Mutating a nanobody against CutA

The target was the divalent-cation tolerance protein CutA from Calditrichota: MQALLVYSTFPDEKSAREAARILLDKHLAACCTVTPGVRSLYHWQGKVENSEEILLTIKSALSCYPHLEDLLQKHHPYEVPEIIAHKIDLLSESYARWIESIVSEACP

The starting nanobody, numbered sequentially rather than by an antibody scheme, was: EVQLVESGGGLVQAGGSLRLSCVASGIDLFQEMNAWYRQPPGNERDWVATITDESTSYADSVKGRFTVSRDNAKNTLYLQMNSLEPEDTATYYCWDVEYKIWGQGTLVTVSS

Predicted starting complex, target first:
């Protein structure tokens, strides 16, 4: 099992929690962390925007990613949402086993 | 009864290619996520590839050599396997996440 760390930003906490619930209910994520008070500065339409956002941090597995991304896009309030991922190169063995025990229902 | 049936396995020399098929019967399948897994002789079942309507993903060991696809109108999942290596020898299984079912598998043997 290749563990995966996925990030996505949301305009409000309610939409972030709803996306998290969908992923958790389908066993496509073992853990979703909702971090409020994040400030994003980015290029948009020729200028730098400054927005307060919510960060959703997701612990899952590479085998889940296509389905996870599909659901995030379908249930995301943004038309072009930030969805990016890192392979987790190093994590504790017990935490890796825990992630696998959760996501194996959807991604055996 | 809902079933998945894999086919297309066989004996092939290293460097060769095979195309596996997985046909769903009983109802319409392949609406969400489908995957290919493989079980090498005497080993545990390993993930190979995953497909949804929007994207695909591959295990590092097969990336660039294998391509997963599906035809929802034919209820069929495919795995195109190119540049086969002896380490690819395994029984290949298809998986459907919605019904949580496996096929019976198709054996692929890659000789040196």
């Amino acid at each position: 099992m290749q563990a995966l760390l996925v990030y996505s930003t949301f305009p409000d906490e309610k939409s972030a929690r709803e996306a998290a619930r969908i992923l958790l209910d389908k066993h496509l994520a073992a853990c979703c962390t909702v971090t409020p008070g994040v400030r994003s500065l980015y290029h948009w339409q020729g200028k730098v925007e400054n927005s307060e956002e919510i960060l959703l941090t997701i612990k899952s597995a590479l085998s889940c990613y296509p389905h996870l991304e599909d659901l995030l896009q379908k249930h995301h309030p943004y038309e072009v949402p930030e969805i990016i991922a890192h392979k987790i190169d190093l994590l504790s063995e017990s935490y890796a086993r825990w992630i696998e025990s959760i996501v194996s229902e959807a991604c055996p | 009864e809902v079933q998945l049936v894999e086919s297309g396995g066989g004996l092939v020399q290293a460097g060769g290619s095979l195309r596996l098929s997985c046909v769903a019967s009983g109802i319409d399948l392949f609406q969400e996520m489908n995957a290919w897994y493989r079980q090498p002789p005497g080993n545990e079942r390993d993930w190979v590839a995953t497909i949804t309507d929007e994207s695909t993903s591959y295990a590092d060991s097969v990336k660039g050599r294998f391509t997963v696809s599906r035809d929802n109108a034919k209820n069929t999942l495919y795995l195109q396997m190119n540049s086969l290596e002896p380490e690819d020898t395994a029984t290949y299984y298809c998986w459907d996440v919605e019904y949580k079912i496996w096929g019976q598998g198709t054996l692929v043997t890659v000789s040196s």

All structures and binding changes described here were computed, and none was measured in an experiment.

1. The first mutant combined E32Q in CDR1 with V97W in CDR3. The binder's E32 had formed a salt bridge with target K26 and both hydrogen-bonded to and packed against target H67, while V97 had rested on target A106. The predicted effect was strongly negative, and the starting design remained the incumbent. No reliable pose emerged, so lost charge pairing and crowding by tryptophan were only possible explanations.

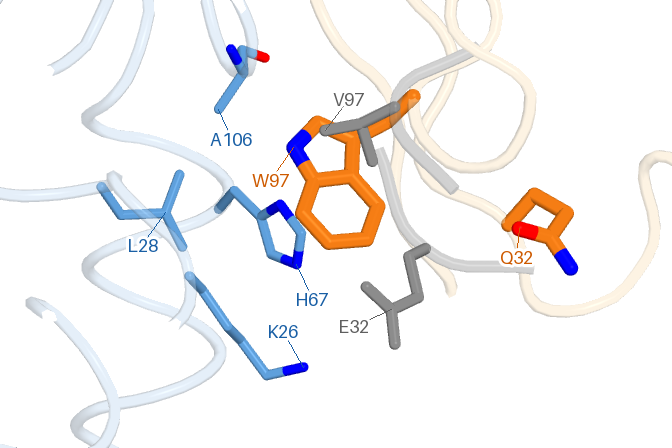
V97W and E32Q are shown with target K26, L28, H67 and A106, with old side chains gray, new ones orange and target residues blue. These views use one predicted model apiece and draw its polar contacts as dashes; only those that persist from model to model count as bonds in the text.

2. T52I in CDR2 came with K100S in CDR3. The threonine had lain against target P66 and H67, and the lysine had packed and formed a salt bridge with target E105. The pair had a negative predicted effect. The mutant could not be placed with confidence; either a larger nonpolar residue at 52 or the missing lysine might have been responsible.

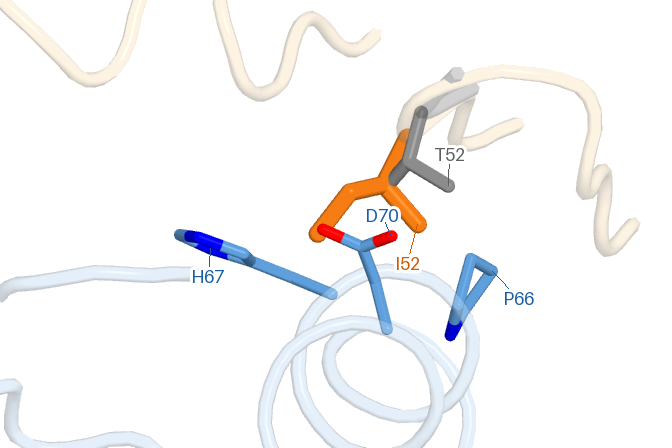
T52I is laid onto the earlier pose, beside target P66, H67 and D70.

3. T50R and K100F replaced a CDR2 threonine that touched target P66 and the lysine paired with target E105. The predicted effect was negative by a wide margin. There was no trustworthy structure to inspect, but arginine may have been too long for the threonine's space, and phenylalanine offered no charge to complement a glutamate.

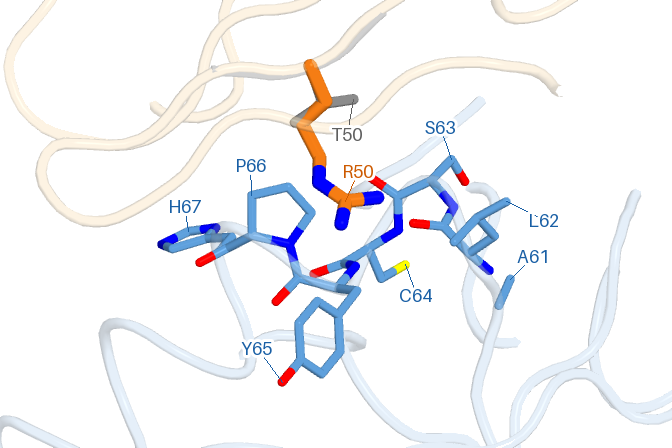
T50R is superimposed on the earlier pose, alongside target residues A61 through H67.

4. E32L and K100Y exchanged the glutamate that engaged target K26 and H67 and the lysine that engaged target E105. In the prediction, the effect was negative. The binder adopted a different pose, in which L32 only grazed target K87 and Y100 hardly reached target Y65. Removing two salt bridges at once plausibly left too little to hold the original orientation.

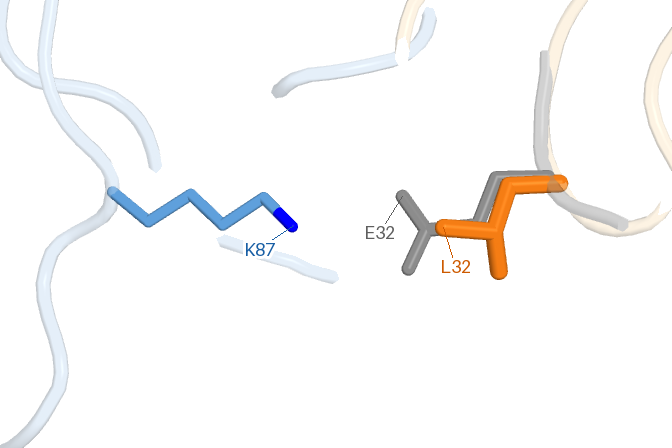
E32L appears near target K87, with the old binder laid onto the new pose.

5. M33A shortened a CDR1 residue lying against target H67, and S57M lengthened a CDR2 residue lying against target P66. The predicted effect was positive, and this mutant became the incumbent. A33 still touched target H67, while M57 reached across target L62, Y65 and P66. Methionine probably covered more of that nonpolar patch, and alanine kept its contact with less bulk, though the two contributions could not be separated.

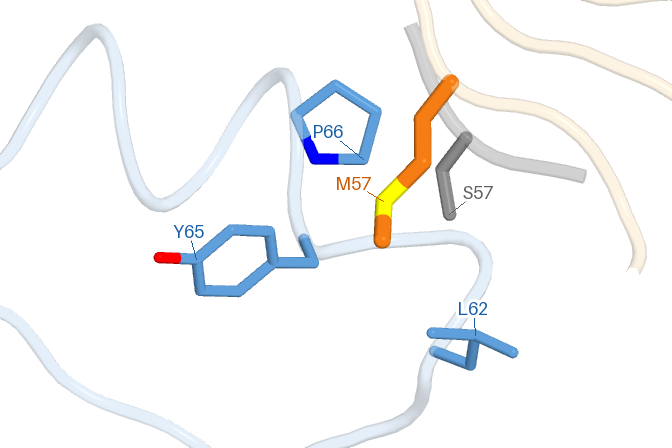
S57M is shown with target L62, Y65 and P66.

6. T52I and S55I both altered CDR2. In the incumbent, T52 contacted target P66, H67 and D70, whereas S55 merely brushed target P66. A strongly negative predicted effect followed, with no dependable pose. Both mutants containing T52I had fared poorly, which suggested that this position suited a small polar side chain, although T52I was never tested alone.

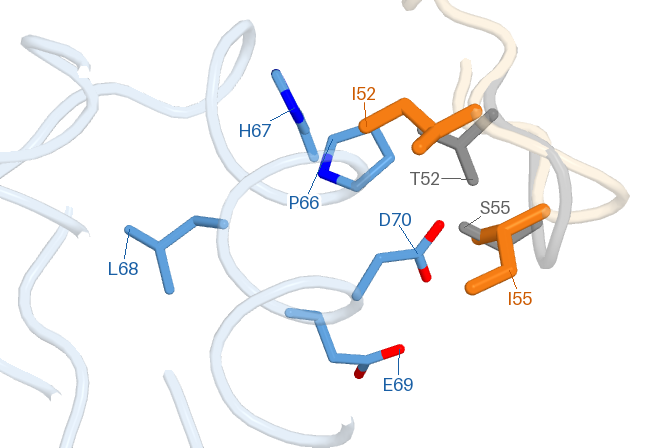
T52I and S55I are overlaid on the earlier pose, with target residues P66 through D70.

7. T50D was paired with S55T. The binder's T50 had packed against target P66 and hydrogen-bonded to the backbone of target S63, while S55 had made only glancing contact with target P66. The predicted effect was large and negative. The binding geometry was uncertain, but partly burying a carboxylate beside a proline and a backbone carbonyl would be expected to cost energy.

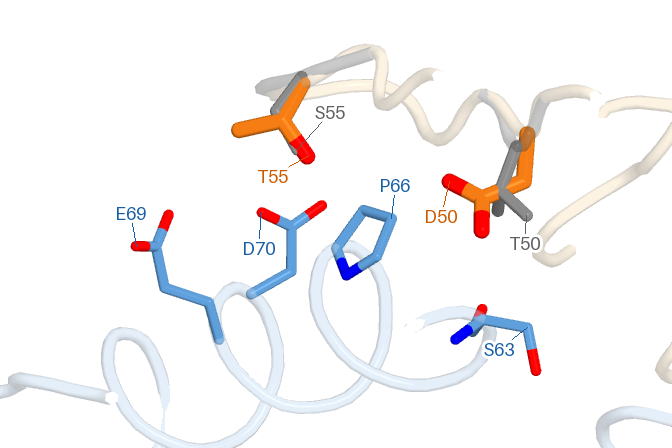
T50D and S55T are placed on the earlier pose, near target S63, P66, E69 and D70.

8. A33L enlarged the alanine next to target H67, and S55G removed the side chain that skimmed target P66. Together they had a strongly negative predicted effect. No convincing complex was obtained. Leucine may have crowded the histidine, or glycine may have made CDR2 too flexible.

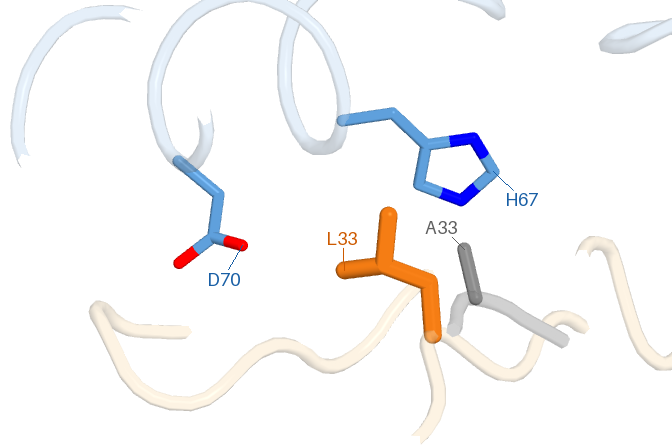
A33L is shown beside target H67 and D70.

9. A33Y and M57I changed the alanine touching target H67 and the methionine spanning target L62, Y65 and P66. The predicted effect came out negative. Y33 packed against target H67 and D70 and hydrogen-bonded to the latter, but binder E32 lost its salt bridge to target K26 and both interactions with H67. I57 kept target L62 and P66 but missed Y65. The tyrosine's new contacts seemed to come at the expense of a more valuable set next door.

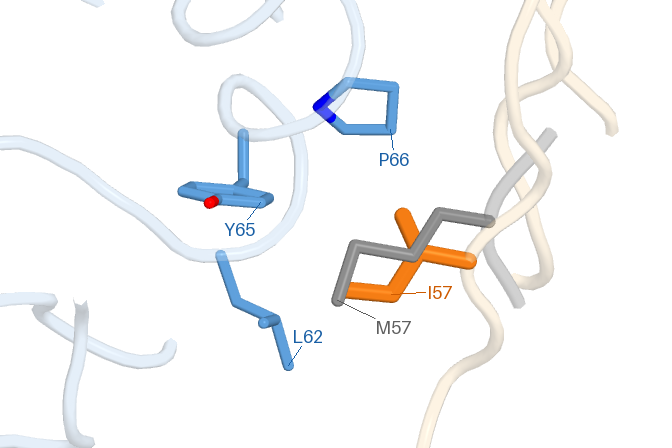
M57I appears with target L62, Y65 and P66.

10. M57L was combined with W95S in CDR3. The methionine had covered target L62, Y65 and P66; the tryptophan had packed against target A106 and P108 and hydrogen-bonded to the A106 backbone. The effect was predicted to be strongly negative. The pose changed, putting L57 against target S63, C107 and P108 and leaving S95 without a consistent partner. The large indole ring had probably helped anchor the target's C-terminal tail.

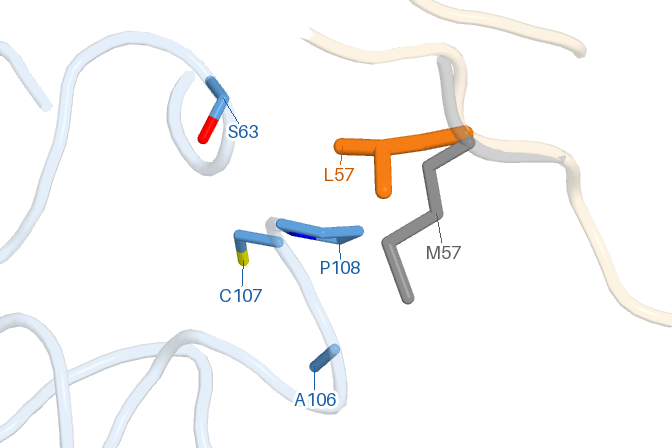
M57L is shown with target S63, A106, C107 and P108, with the old binder laid onto the new pose.

11. A33S and E54S put serines in place of the alanine against target H67 and a CDR2 glutamate against target D70. The predicted effect was about neutral, so the incumbent stayed. S33 retained the histidine contact, and S54 hydrogen-bonded to target D70. A small residue at 33 appeared acceptable, while the new hydrogen bond may have done little more than replace one with water.

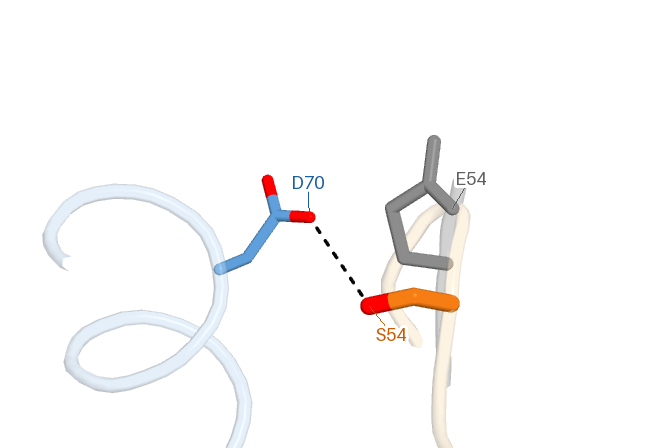
E54S is shown next to target D70.

12. E54Q neutralized the glutamate beside target D70, and V97A trimmed a valine that contacted target H67 and A106. This pair's predicted effect was positive, and both mutations were carried forward. Q54 still lay against target D70, while A97 scarcely reached target H67. Relief of repulsion between two acids was a plausible reason. However, the E54S mutant had also removed that charge without a net gain, so glutamine's greater size or the accompanying mutations may have mattered.

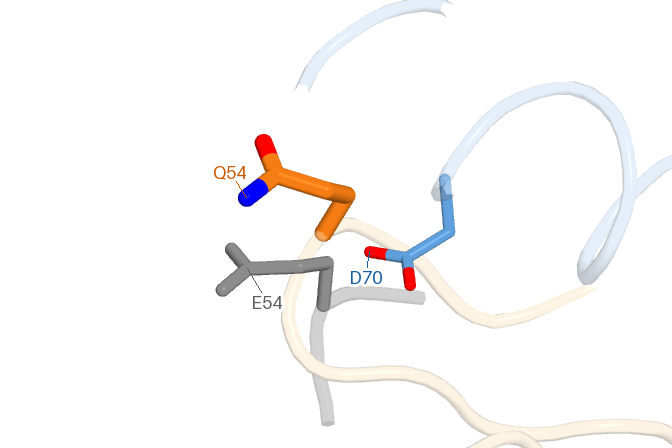
E54Q is shown next to target D70.

13. T52D and M57H replaced the threonine then touching target P66 and D70 and the methionine then touching target Y65 and P66. The predicted effect was sharply negative, and no pose could be assigned reliably. Aspartate would have brought a negative charge close to target D70, and the more polar histidine may have been a poor substitute for flexible methionine.

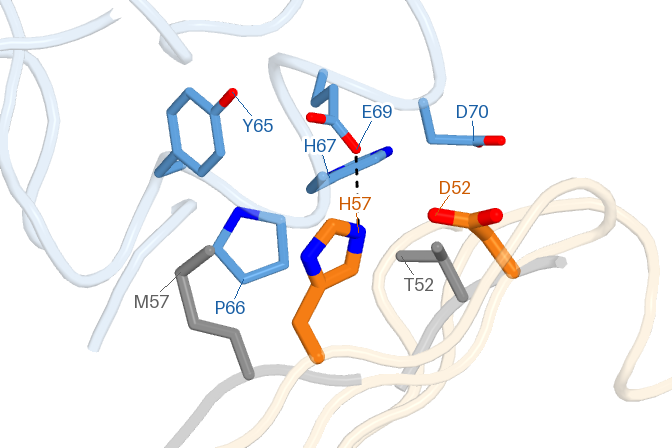
T52D and M57H appear with target Y65, P66, H67, E69 and D70.

14. E32Q was tried with W95F. The glutamate had held target K26 and H67, and the tryptophan had lain against target P108 while hydrogen-bonding to the backbone of target A106. The result was a large negative predicted effect, without a credible pose. Although both swaps were conservative, glutamine lacked the charge for a salt bridge and phenylalanine lacked the indole's size and NH group, any of which could have counted.

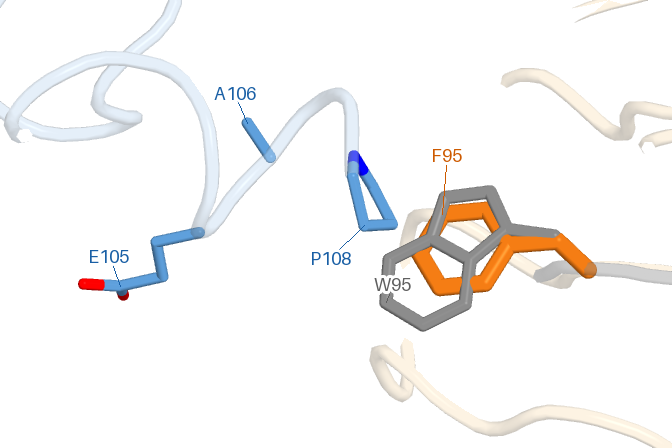
W95F is laid onto the earlier pose, near target E105, A106 and P108.

15. T50I and Q54V introduced branched nonpolar residues where threonine had touched target P66 and glutamine had touched target D70. The predicted effect was positive, making this the new incumbent. I50 packed against target S63 and P66, and V54 against target E69 and D70. Elsewhere, binder S55 gained a hydrogen bond to target E69, M57 traded target Y65 for L62, and K100 picked up target A106. Two salt bridges disappeared, from binder D60 to target K87 and from binder K100 to target E105. A closer fit of CDR2 along the helical surface apparently outweighed them.

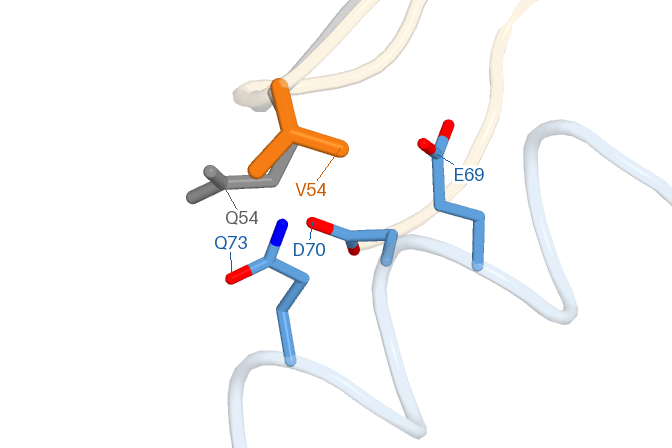
Q54V is shown with target E69, D70 and Q73.

16. A33L and K100N changed the alanine against target H67 and the lysine lying along target E105 and A106. Their predicted effect was strongly negative. L33 contacted target P66 and H67, while N100 hardly met target E105. The binder's Q31 backbone gained a hydrogen bond to target K74, Y37 gained one to the target P108 backbone, and E32 reached target L71. However, binder W47, I50 and T52 lost their packing against target L62, S63 and P66, respectively. Leucine may have levered that face away while asparagine gave up the lysine's reach.

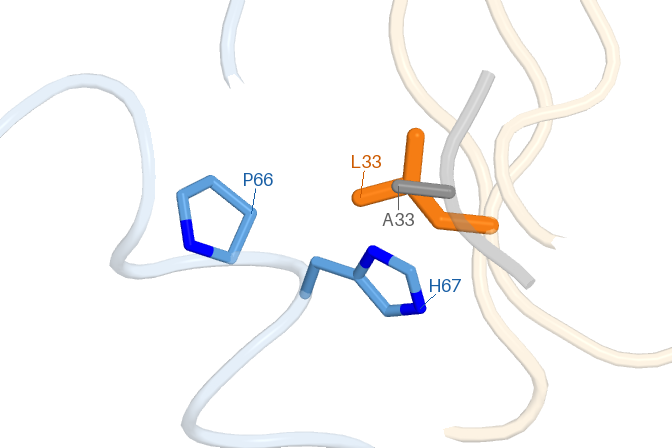
A33L appears beside target P66 and H67.

The best design overall was mutant 15, which carried M33A, T50I, E54V, S57M and V97A. Their combined predicted effect relative to the start was strongly positive, and the interface was modelled with confidence. Its sequence was: EVQLVESGGGLVQAGGSLRLSCVASGIDLFQEANAWYRQPPGNERDWVAIITDVSTMYADSVKGRFTVSRDNAKNTLYLQMNSLEPEDTATYYCWDAEYKIWGQGTLVTVSS

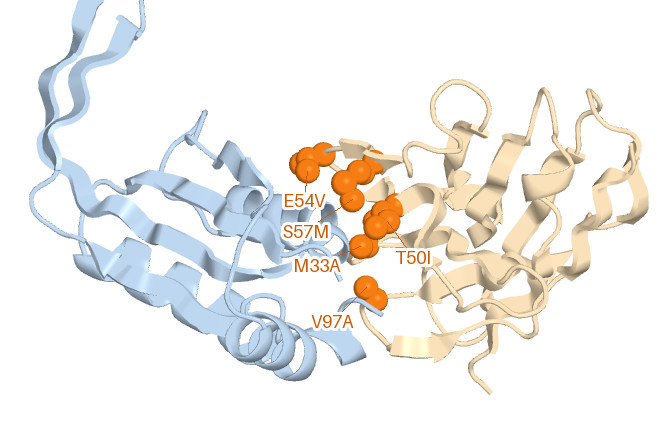
The whole final complex is shown with the target pale blue, the binder pale orange and side chains that differ from the start as orange spheres.

Because mutations always came in pairs, the preferences at single positions remained inferences. Around target K26 and H67, the predictions favored a binder glutamate at 32 and a small neighbor such as alanine at 33. Along target L62 to D70, they favored nonpolar packing from binder W47, I50, V54 and M57, with small polar residues at 52 and 55. The binder's D53 paired with target K74 in the final model, despite lying near the like charge of target D70. At the target's tail, binder aromatics Y37, W95 and W102 gathered around P108, while the long side chain of binder K100 lay on target E105 and A106, even without its salt bridge. Alanine sufficed at binder position 97.

The predictions went against mutants that replaced binder E32, T52, W95 or K100, put leucine or tyrosine at 33 or tryptophan at 97, or placed a charge at 50. Above all, they favored fuller packing around target P66 and an uncharged residue at 54, with the existing contacts to target K26, H67 and P108 preserved.